Cyclic pyranopterin monophosphate synthase is an enzyme of molybdenum cofactor biosynthesis. The site considered here centers on a short helix that presents small, mostly nonpolar side chains, with positively charged loop residues on its flanks.

Target sequence: MPRRLSHLDADNRVRMVDVGDKAVTERSASARAIVTLPSACVAVLKAGGATRKGNVFEVARLAGIMAAKRTSDLIPLCHQIPLAGVSVEVVLKGKRLVITTSARCSGQTGVEMEALTAASVTALTVYDMLKAVSHDMVIGSIELLTKDGGRSGRIDRRKNR

Starting design, an 89-residue minibinder: SNPSSEAAQLIAQLAAIIAILDELLNDPDGKYGLSPEHREILRGLRIVVVQFAEDLKENPDGPYEKIRDSISNVIEIIKEVLEEAARAQ

A model of the two together, with the target as the first chain:
């Protein structure tokens, strides 16, 4: 049962949200993947990431962005979502390649699977591009970092005084 | 310079880097003081430098700028490895 709303407005009218239907809202999510690298692979990335297959950072970012947009092709029960934005950041920190992804949309479902898929495919692409150097890479922690845009739990408590 | 001349210059630079890496990696007396991690770094660099040399010999038309940038970066990392090894001695 949605609660009535708060500011700029009338008793329960302005911010009422239908319980039976999810509202169209701005939705975002971010995810992270960690690739643990042997020193041979770290050296190649420190040298700028150029390989026979192209630049690791550039190609892996592109693969992740493309994967986010094709999540429904890869995850069978996900609906296709028109994404408003996708970003992929790939940063070398010591022997760890830290991949951070985000996805945004305006819609009725969250975008956490798109962010996770982007992180996963970015990591796989890093592995593919560096495997000529070493197979000793480990794709590790793939996890959701943030999720925003759900309306559950947002309550204006000023009226309860 | 023209593409053939630029490719020849880059191939020569890549060959020189490979020769340096081979000398550093073939160090049975330990005169360079390289750790196992240093050697792993150099082996990784050698793999990609060899690939660039092979690809440029097969297709001399480029890309030159990406290879030149990689050469500069590889040289800097080799210098860093040698400086670290010297400090440890």
């Amino acid at each position: 049962m949605p609660r009535r709303l708060s500011h700029l407005d009338a008793d329960n009218r302005v911010r009422m949200v239908d319980v039976g239907d999810k509202a169209v809202t701005e939705r975002s999510a971010s995810a992270r993947a960690i690739v643990t690298l042997p020193s041979a692979c770290v050296a190649v990335l420190k040298a700028g990431g150029a390989t026979r297959k192209g630049n690791v950072f550039e190609v892996a970012r592109l693969a992740g962005i493309m994967a986010a947009k094709r999540t429904s092709d890869l995850i069978p029960l996900c609906h296709q979502i028109p994404l408003a934005g996708v970003s992929v950041e790939v940063v070398l920190k010591g022997k760890r390649l830290v991949i951070t992804t985000s996805a945004r949309c305006s819609g009725q479902t969250g975008v956490e699977m798109e962010a996770l898929t982007a992180a996963s495919v970015t990591a796989l692409t890093v592995y593919d591009m560096l495997k000529a150097v070493s197979h000793d890479m480990v794709i590790g922690s793939i996890e959701l970092l943030t999720k925003d845009g759900g309306r559950s739990g947002r309550i204006d408590r000023r009226k309860n005084r | 310079s023209n593409p053939s001349s630029e490719a020849a210059q880059l191939i020569a630079q890549l060959a020189a880097i490979i020769a340096i890496l081979d000398e550093l990696l073939n160090d049975p007396d330990g005169k360079y003081g390289l750790s196992p991690e240093h050697r792993e770094i150099l082996r990784g660099l050698r793999i990609v430098v060899v690939q660039f040399a092979e690809d440029l010999k097969e297709n001399p038309d480029g890309p030159y700028e990406k290879i030149r940038d990689s050469i500069s970066n590889v040289i800097e990392i080799i210098k860093e490895v040698l400086e670290e090894a010297a400090r440890a001695q």

The binder's second and third helices cover the target helix running from S39 to A47, and its acidic side chains pair with target R52 and K95. All structures and binding outcomes here are computed, not measured. Each variant changes binder residues in the working design, meaning the best sequence so far.

## Variant 1: E40Q

Binder E40, on the second helix, rests against target S39 and A40. Replacing its acid with an amide is predicted to be strongly deleterious, and the starting design stands. No reliable bound arrangement emerges. Because these target residues begin a helix, where backbone NH groups favor a nearby negative charge, the lost charge is a plausible cause.

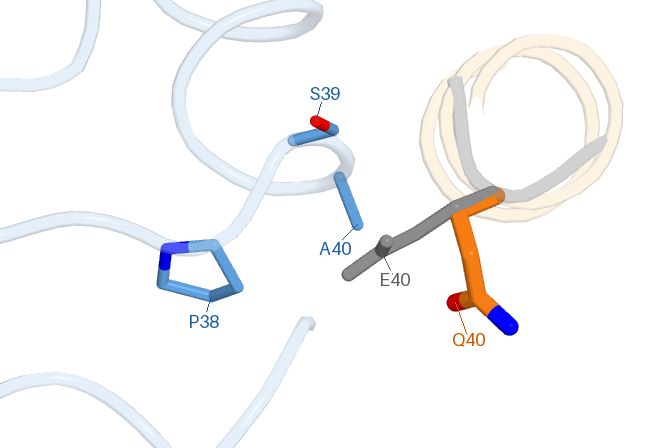
E40Q overlaid on the earlier pose near target P38, S39 and A40, with the old side chain gray, the new one orange and target residues blue. In every panel, a dashed line is a polar contact in that particular model; the text follows the consensus of the predictions, so the two can differ.

## Variant 2: D55E

Binder D55, farther along the second helix, lies against target R52 and forms a salt bridge with it. Lengthening it by one methylene scores far below the working design, and the complex is no longer modelled with confidence. Since the charge is preserved, the reach of the acid probably matters.

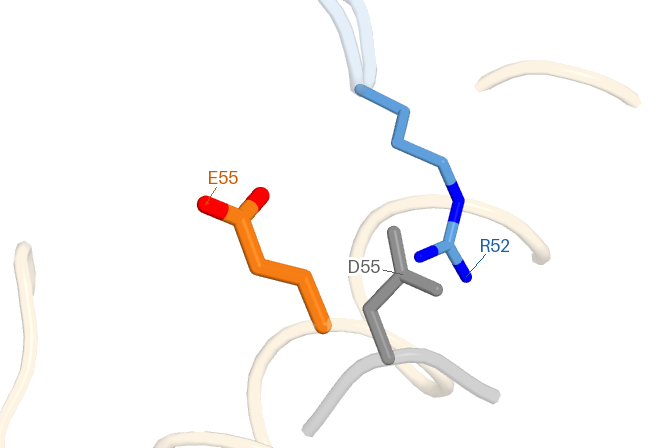
D55E beside target R52.

## Variant 3: G44L/Q51H/E54L/D55T

Binder G44 grazes target A40, V44 and V133, while binder Q51, E54 and D55 gather around target R52. Changing all four is expected to hurt badly. The binder's placement becomes uncertain; losing two salt bridges or forcing leucine into a glycine's space could each be responsible.

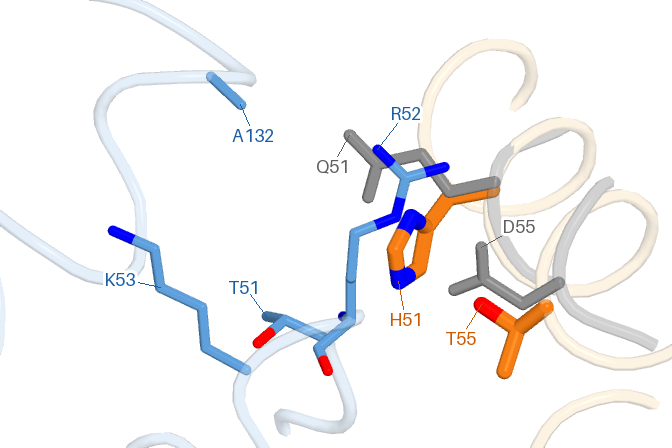
Q51H and D55T superimposed on the earlier pose, with target T51, R52, K53 and A132.

## Variant 4: N73E

On the third helix, binder N73 touches target A47 and hydrogen-bonds to its backbone. Glutamate here is predicted to weaken binding greatly, leaving no dependable pose. Target A47 ends a helix, so its exposed carbonyl oxygen and those nearby may repel a carboxylate.

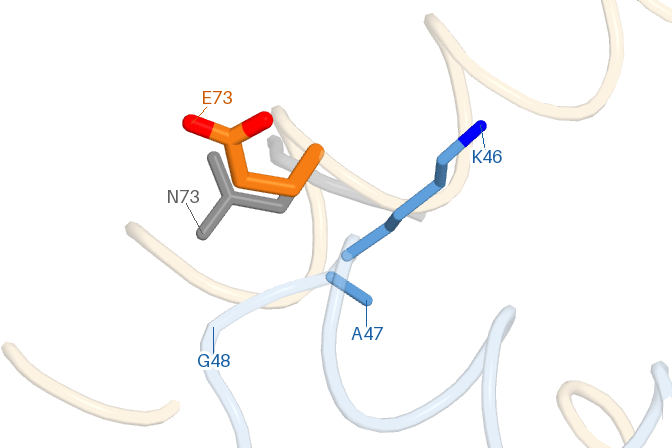
N73E near target K46, A47 and G48.

## Variant 5: E37M

Binder E37, on the second helix, hydrogen-bonds to target S39 and forms a salt bridge with target K95. The methionine variant scores far below the working design. Its contacts cannot be established, but an uncharged side chain cannot pair with lysine, which may explain the loss.

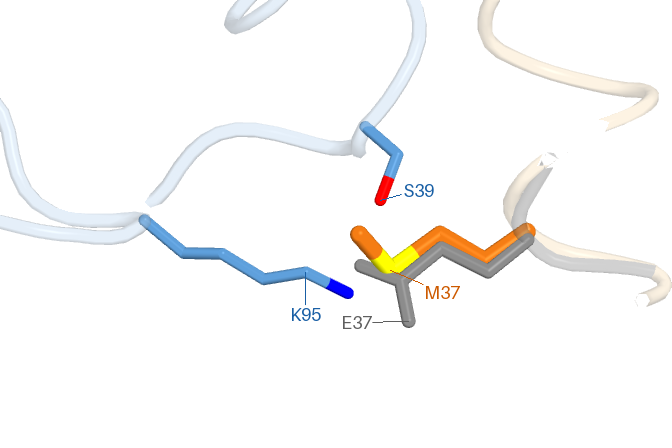
E37M placed on the earlier pose beside target S39 and K95.

## Variant 6: E40M/Q51E/E54D/V74L

Binder E40 meets target S39 and A40, binder Q51 and E54 engage target R52, and binder V74 brushes target A47. The combined change is predicted to be highly deleterious, with no trustworthy complex. Removing the acid at position 40 echoes E40Q, although the other changes may contribute.

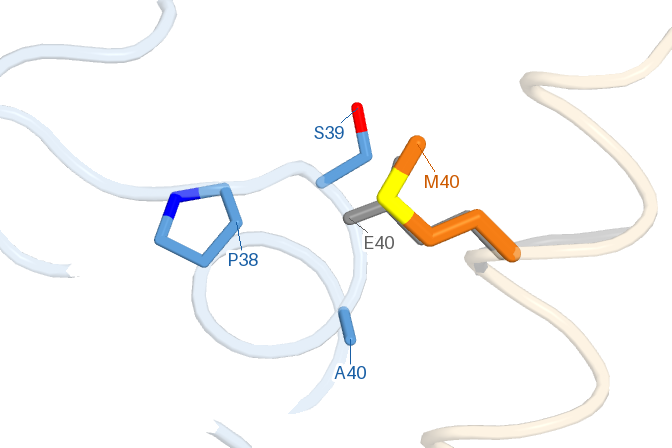
E40M overlaid on the earlier pose, with target P38, S39 and A40.

## Variant 7: E40D/I41A/F52H/R87A

Binder E40 and I41 together cover target S39, A40 and A43. Binder F52 lies on target A50 and T51, whereas binder R87 makes no lasting contact. This set is expected to hurt severely, and its docking is unresolved. A more polar ring at position 52 may suit the target loop poorly, but that effect is not isolated.

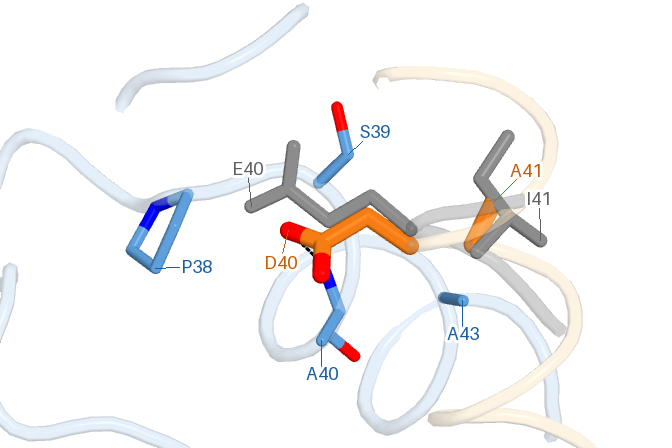
E40D and I41A near target P38, S39, A40 and A43.

## Variant 8: L45Y/D55N/K66V/I77K

Binder L45 sits against target A43, and binder I77 against target K46 and A47. Binder D55 pairs with target R52, and binder K66 skims target E58. The variant scores far below the working design and cannot be placed reliably. Possible causes include crowding by tyrosine, a lost salt bridge and a new positive charge beside target K46.

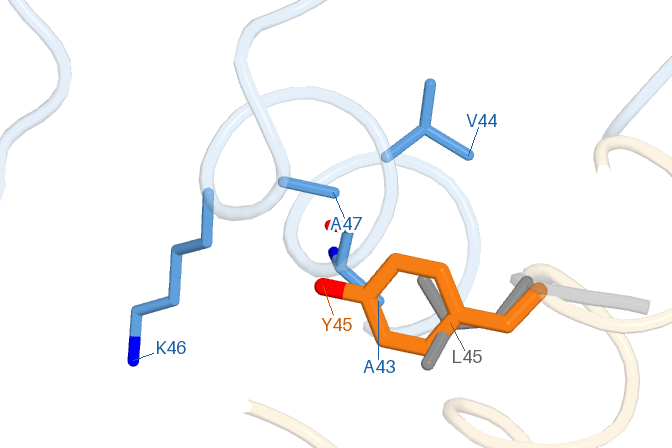
L45Y superimposed on the earlier pose, with target A43, V44, K46 and A47.

## Variant 9: E40L/I41R/F52Y/V74Q

Binder E40 and I41 contact the first turns of the target helix, binder F52 covers target A50 and T51, and binder V74 just reaches target A47. Together the changes are predicted to weaken binding sharply. No convincing pose remains, perhaps because an acid becomes nonpolar while three nonpolar side chains gain polar groups.

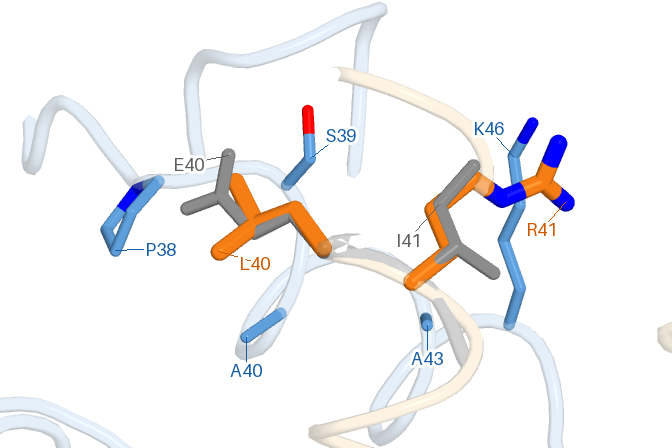
E40L and I41R placed on the earlier pose near target P38, S39, A40, A43 and K46.

## Variant 10: L45P/I47E/F52D/D55E

Binder L45, I47 and F52 make nonpolar contacts with target A43, V133 and the A50–T51 loop, respectively, and binder D55 pairs with target R52. The set is predicted to be strongly deleterious, and its interface is undefined. D55E scores poorly even alone; proline probably also distorts the helix, and the new acids would be costly to bury.

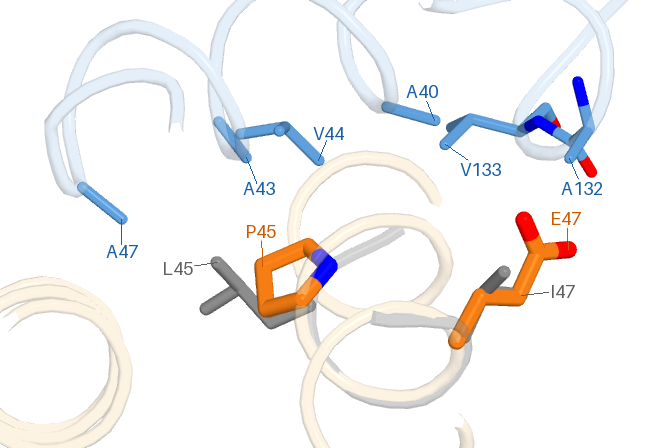
L45P and I47E overlaid on the earlier pose, with target A40, A43, V44, A47, A132 and V133.

## Variant 11: E37V/I41A/V48F/F52V

Binder E37 pairs with target K95, while binder I41, V48 and F52 lie along target S39, A43, V44, A50 and T51. This variant also scores far below the working design, which is still the starting sequence. Without a credible complex, the lost acid and the shift of bulk from position 52 to 48 are only candidate explanations.

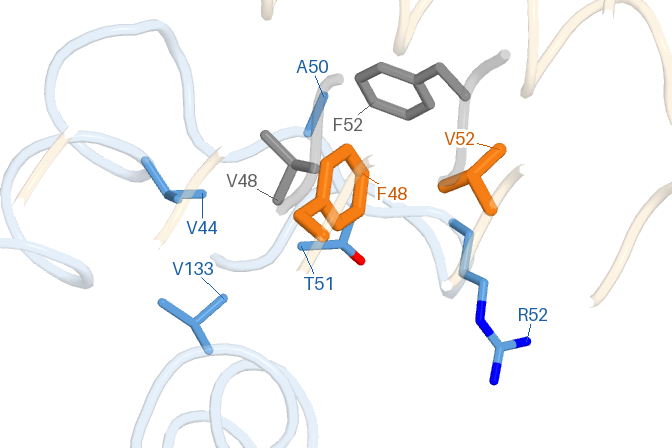
V48F and F52V with target V44, A50, T51, R52 and V133.

## Variant 12: V74I

Binder V74, on the third helix, makes only glancing contact with target A47. Isoleucine, one carbon larger, is predicted to be beneficial and enters the working design. It touches target A47 just as lightly, so the contacts do not explain the gain.

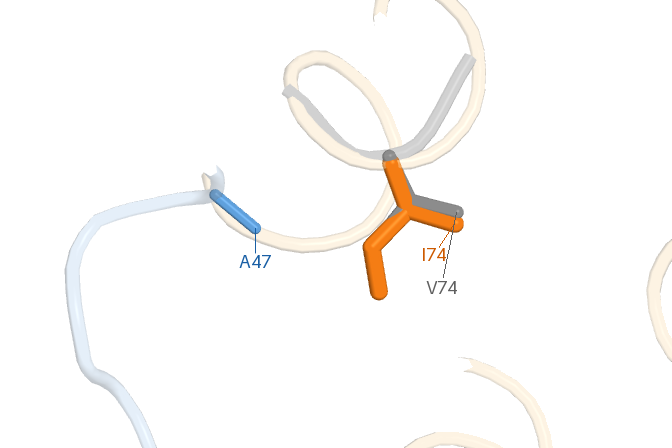
V74I beside target A47.

## Variant 13: I41A

Binder I41 presses against target S39 and A43. Trimming it to alanine is expected to help, and the change is kept. The methyl group lightly touches target S39, A40 and A43, and may let the helices settle together more easily. I41A also appears in variants 7 and 11, suggesting that their losses arise from the accompanying changes.

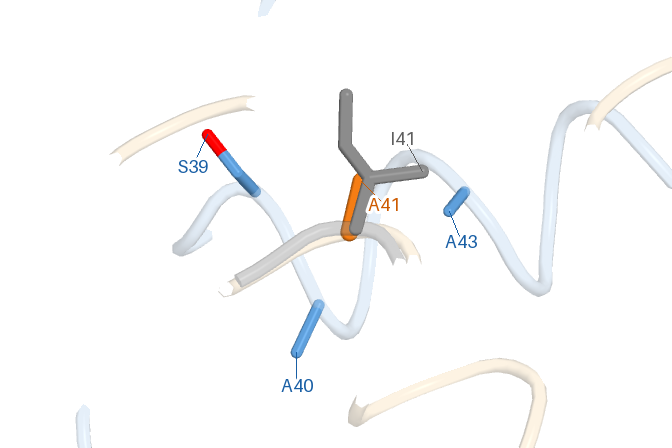
I41A facing target S39, A40 and A43.

## Variant 14: E37D/E40D/K66L/I77V

In the working design, binder E37 now only grazes target S39 and K95, and binder E40 rests on target P38, S39 and A40. Binder K66 has no steady partner, while binder I77 meets target K46 and A47. The four changes are predicted to strengthen binding, and all are carried forward.

Binder D37 forms a salt bridge with target K95, and binder D40 hydrogen-bonds to the backbone of target S39 and A40, apparently capping the helix. On the third helix, L66 reaches target A50, and V77 adds target A43 to its neighbors. Better placed acids and broader nonpolar contact may both contribute, but no single change can take the credit.

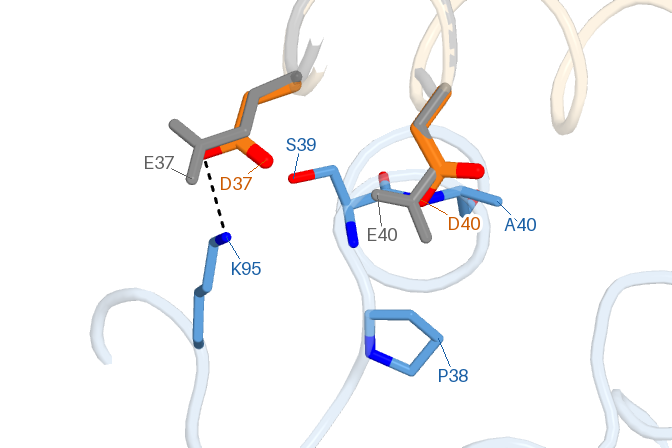
E40D and E37D with target P38, S39, A40 and K95.

## Variant 15: S70F

Binder S70, on the third helix, lies at the edge of contact with target A50. Phenylalanine is predicted to be neutral and is not adopted. The ring also only brushes target A50, while binder L66 loses its contact there, so the added bulk seems to supply no useful packing.

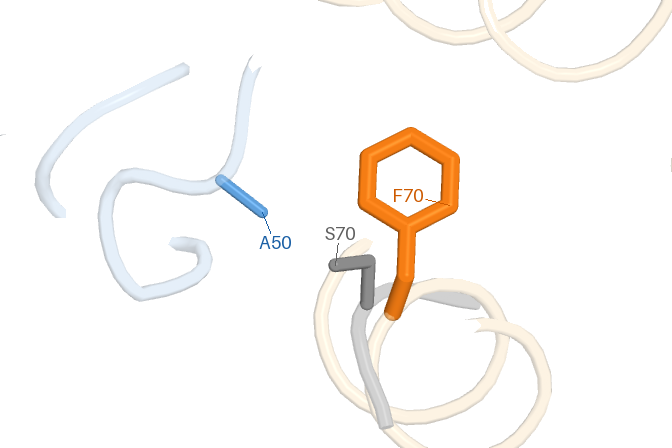
S70F near target A50.

## Variant 16: Q51Y

Binder Q51 lies along target R52. The tyrosine variant scores below the working design, so glutamine stays. The ring meets target A132 instead, and contacts disappear between binder F52 and target T51 and between binder L66 and target A50. The larger side chain probably disturbs the fit against this loop.

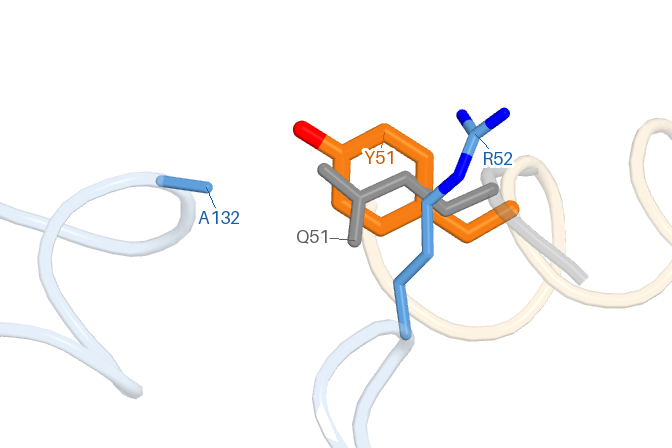
Q51Y with target R52 and A132.

## Variant 17: N73K

Binder N73 still hydrogen-bonds to the backbone of target A47. Lysine scores about level with the working design and is not retained. It keeps the contact with target A47 but loses the hydrogen bond. That bond therefore looks dispensable, and the large penalty for N73E more likely reflects negative charge.

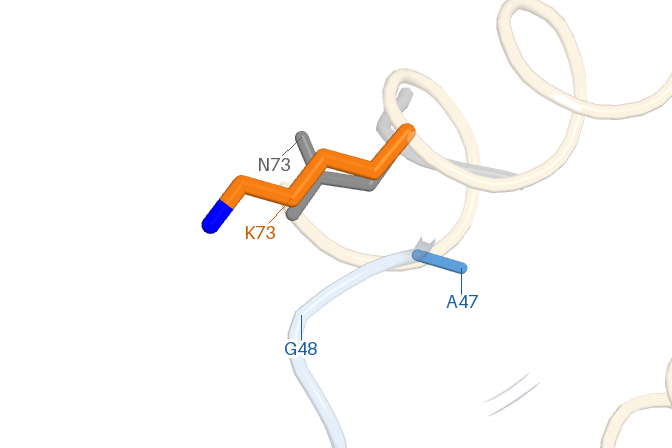
N73K beside target A47 and G48.

## Variant 18: D40E

Binder D40 touches target S39 and A40 and hydrogen-bonds to their backbone. Restoring glutamate is predicted to be neutral, and aspartate remains. Binder E40 touches the same residues without those bonds and approaches the like charge of target D136. Either acid apparently serves, so E40D alone is unlikely to explain the gain in variant 14.

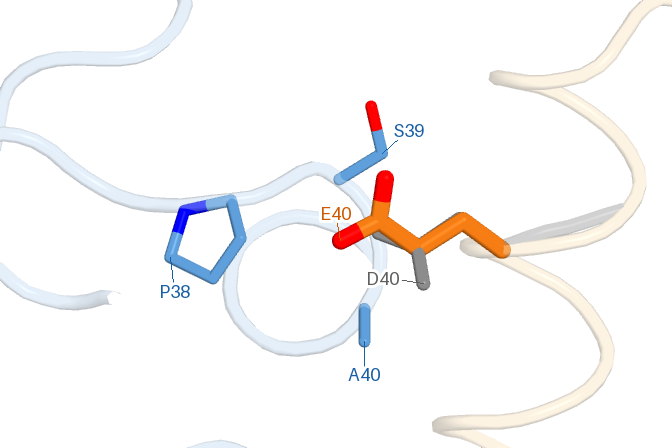
D40E near target P38, S39 and A40.

## The resulting design

The best design is variant 14, which carries E37D/E40D/I41A/K66L/V74I/I77V relative to the start. It scores far above the starting design, and its interface is predicted with confidence.

Final sequence: SNPSSEAAQLIAQLAAIIAILDELLNDPDGKYGLSPDHRDALRGLRIVVVQFAEDLKENPDGPYELIRDSISNIIEVIKEVLEEAARAQ

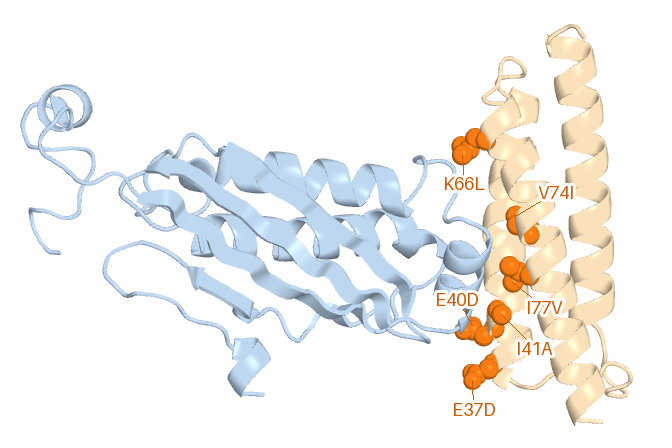
The whole final complex, with the target pale blue, the binder pale orange and side chains that differ from the start as orange spheres.

The predictions favor a nonpolar binder face with acids at both ends. At one end, binder D37 pairs with target K95, and either acid at position 40 suits the start of the target helix. At the other, binder Q51, E54 and D55 surround target R52, with the shorter acid preferred at position 55.

Between them, the models prefer a small alanine at binder position 41 and isoleucine over valine at 74. Binder L45, I47, V48, F52, L66 and V77 supply nonpolar contacts, although none is tested alone. Position 73 accepts asparagine or lysine.

The predictions argue against removing the charge at binder position 37 or 40, lengthening D55, or placing glutamate at 73 or tyrosine at 51. Less certainly, since the evidence comes from combined changes, they also disfavor polar groups or proline within the nonpolar face.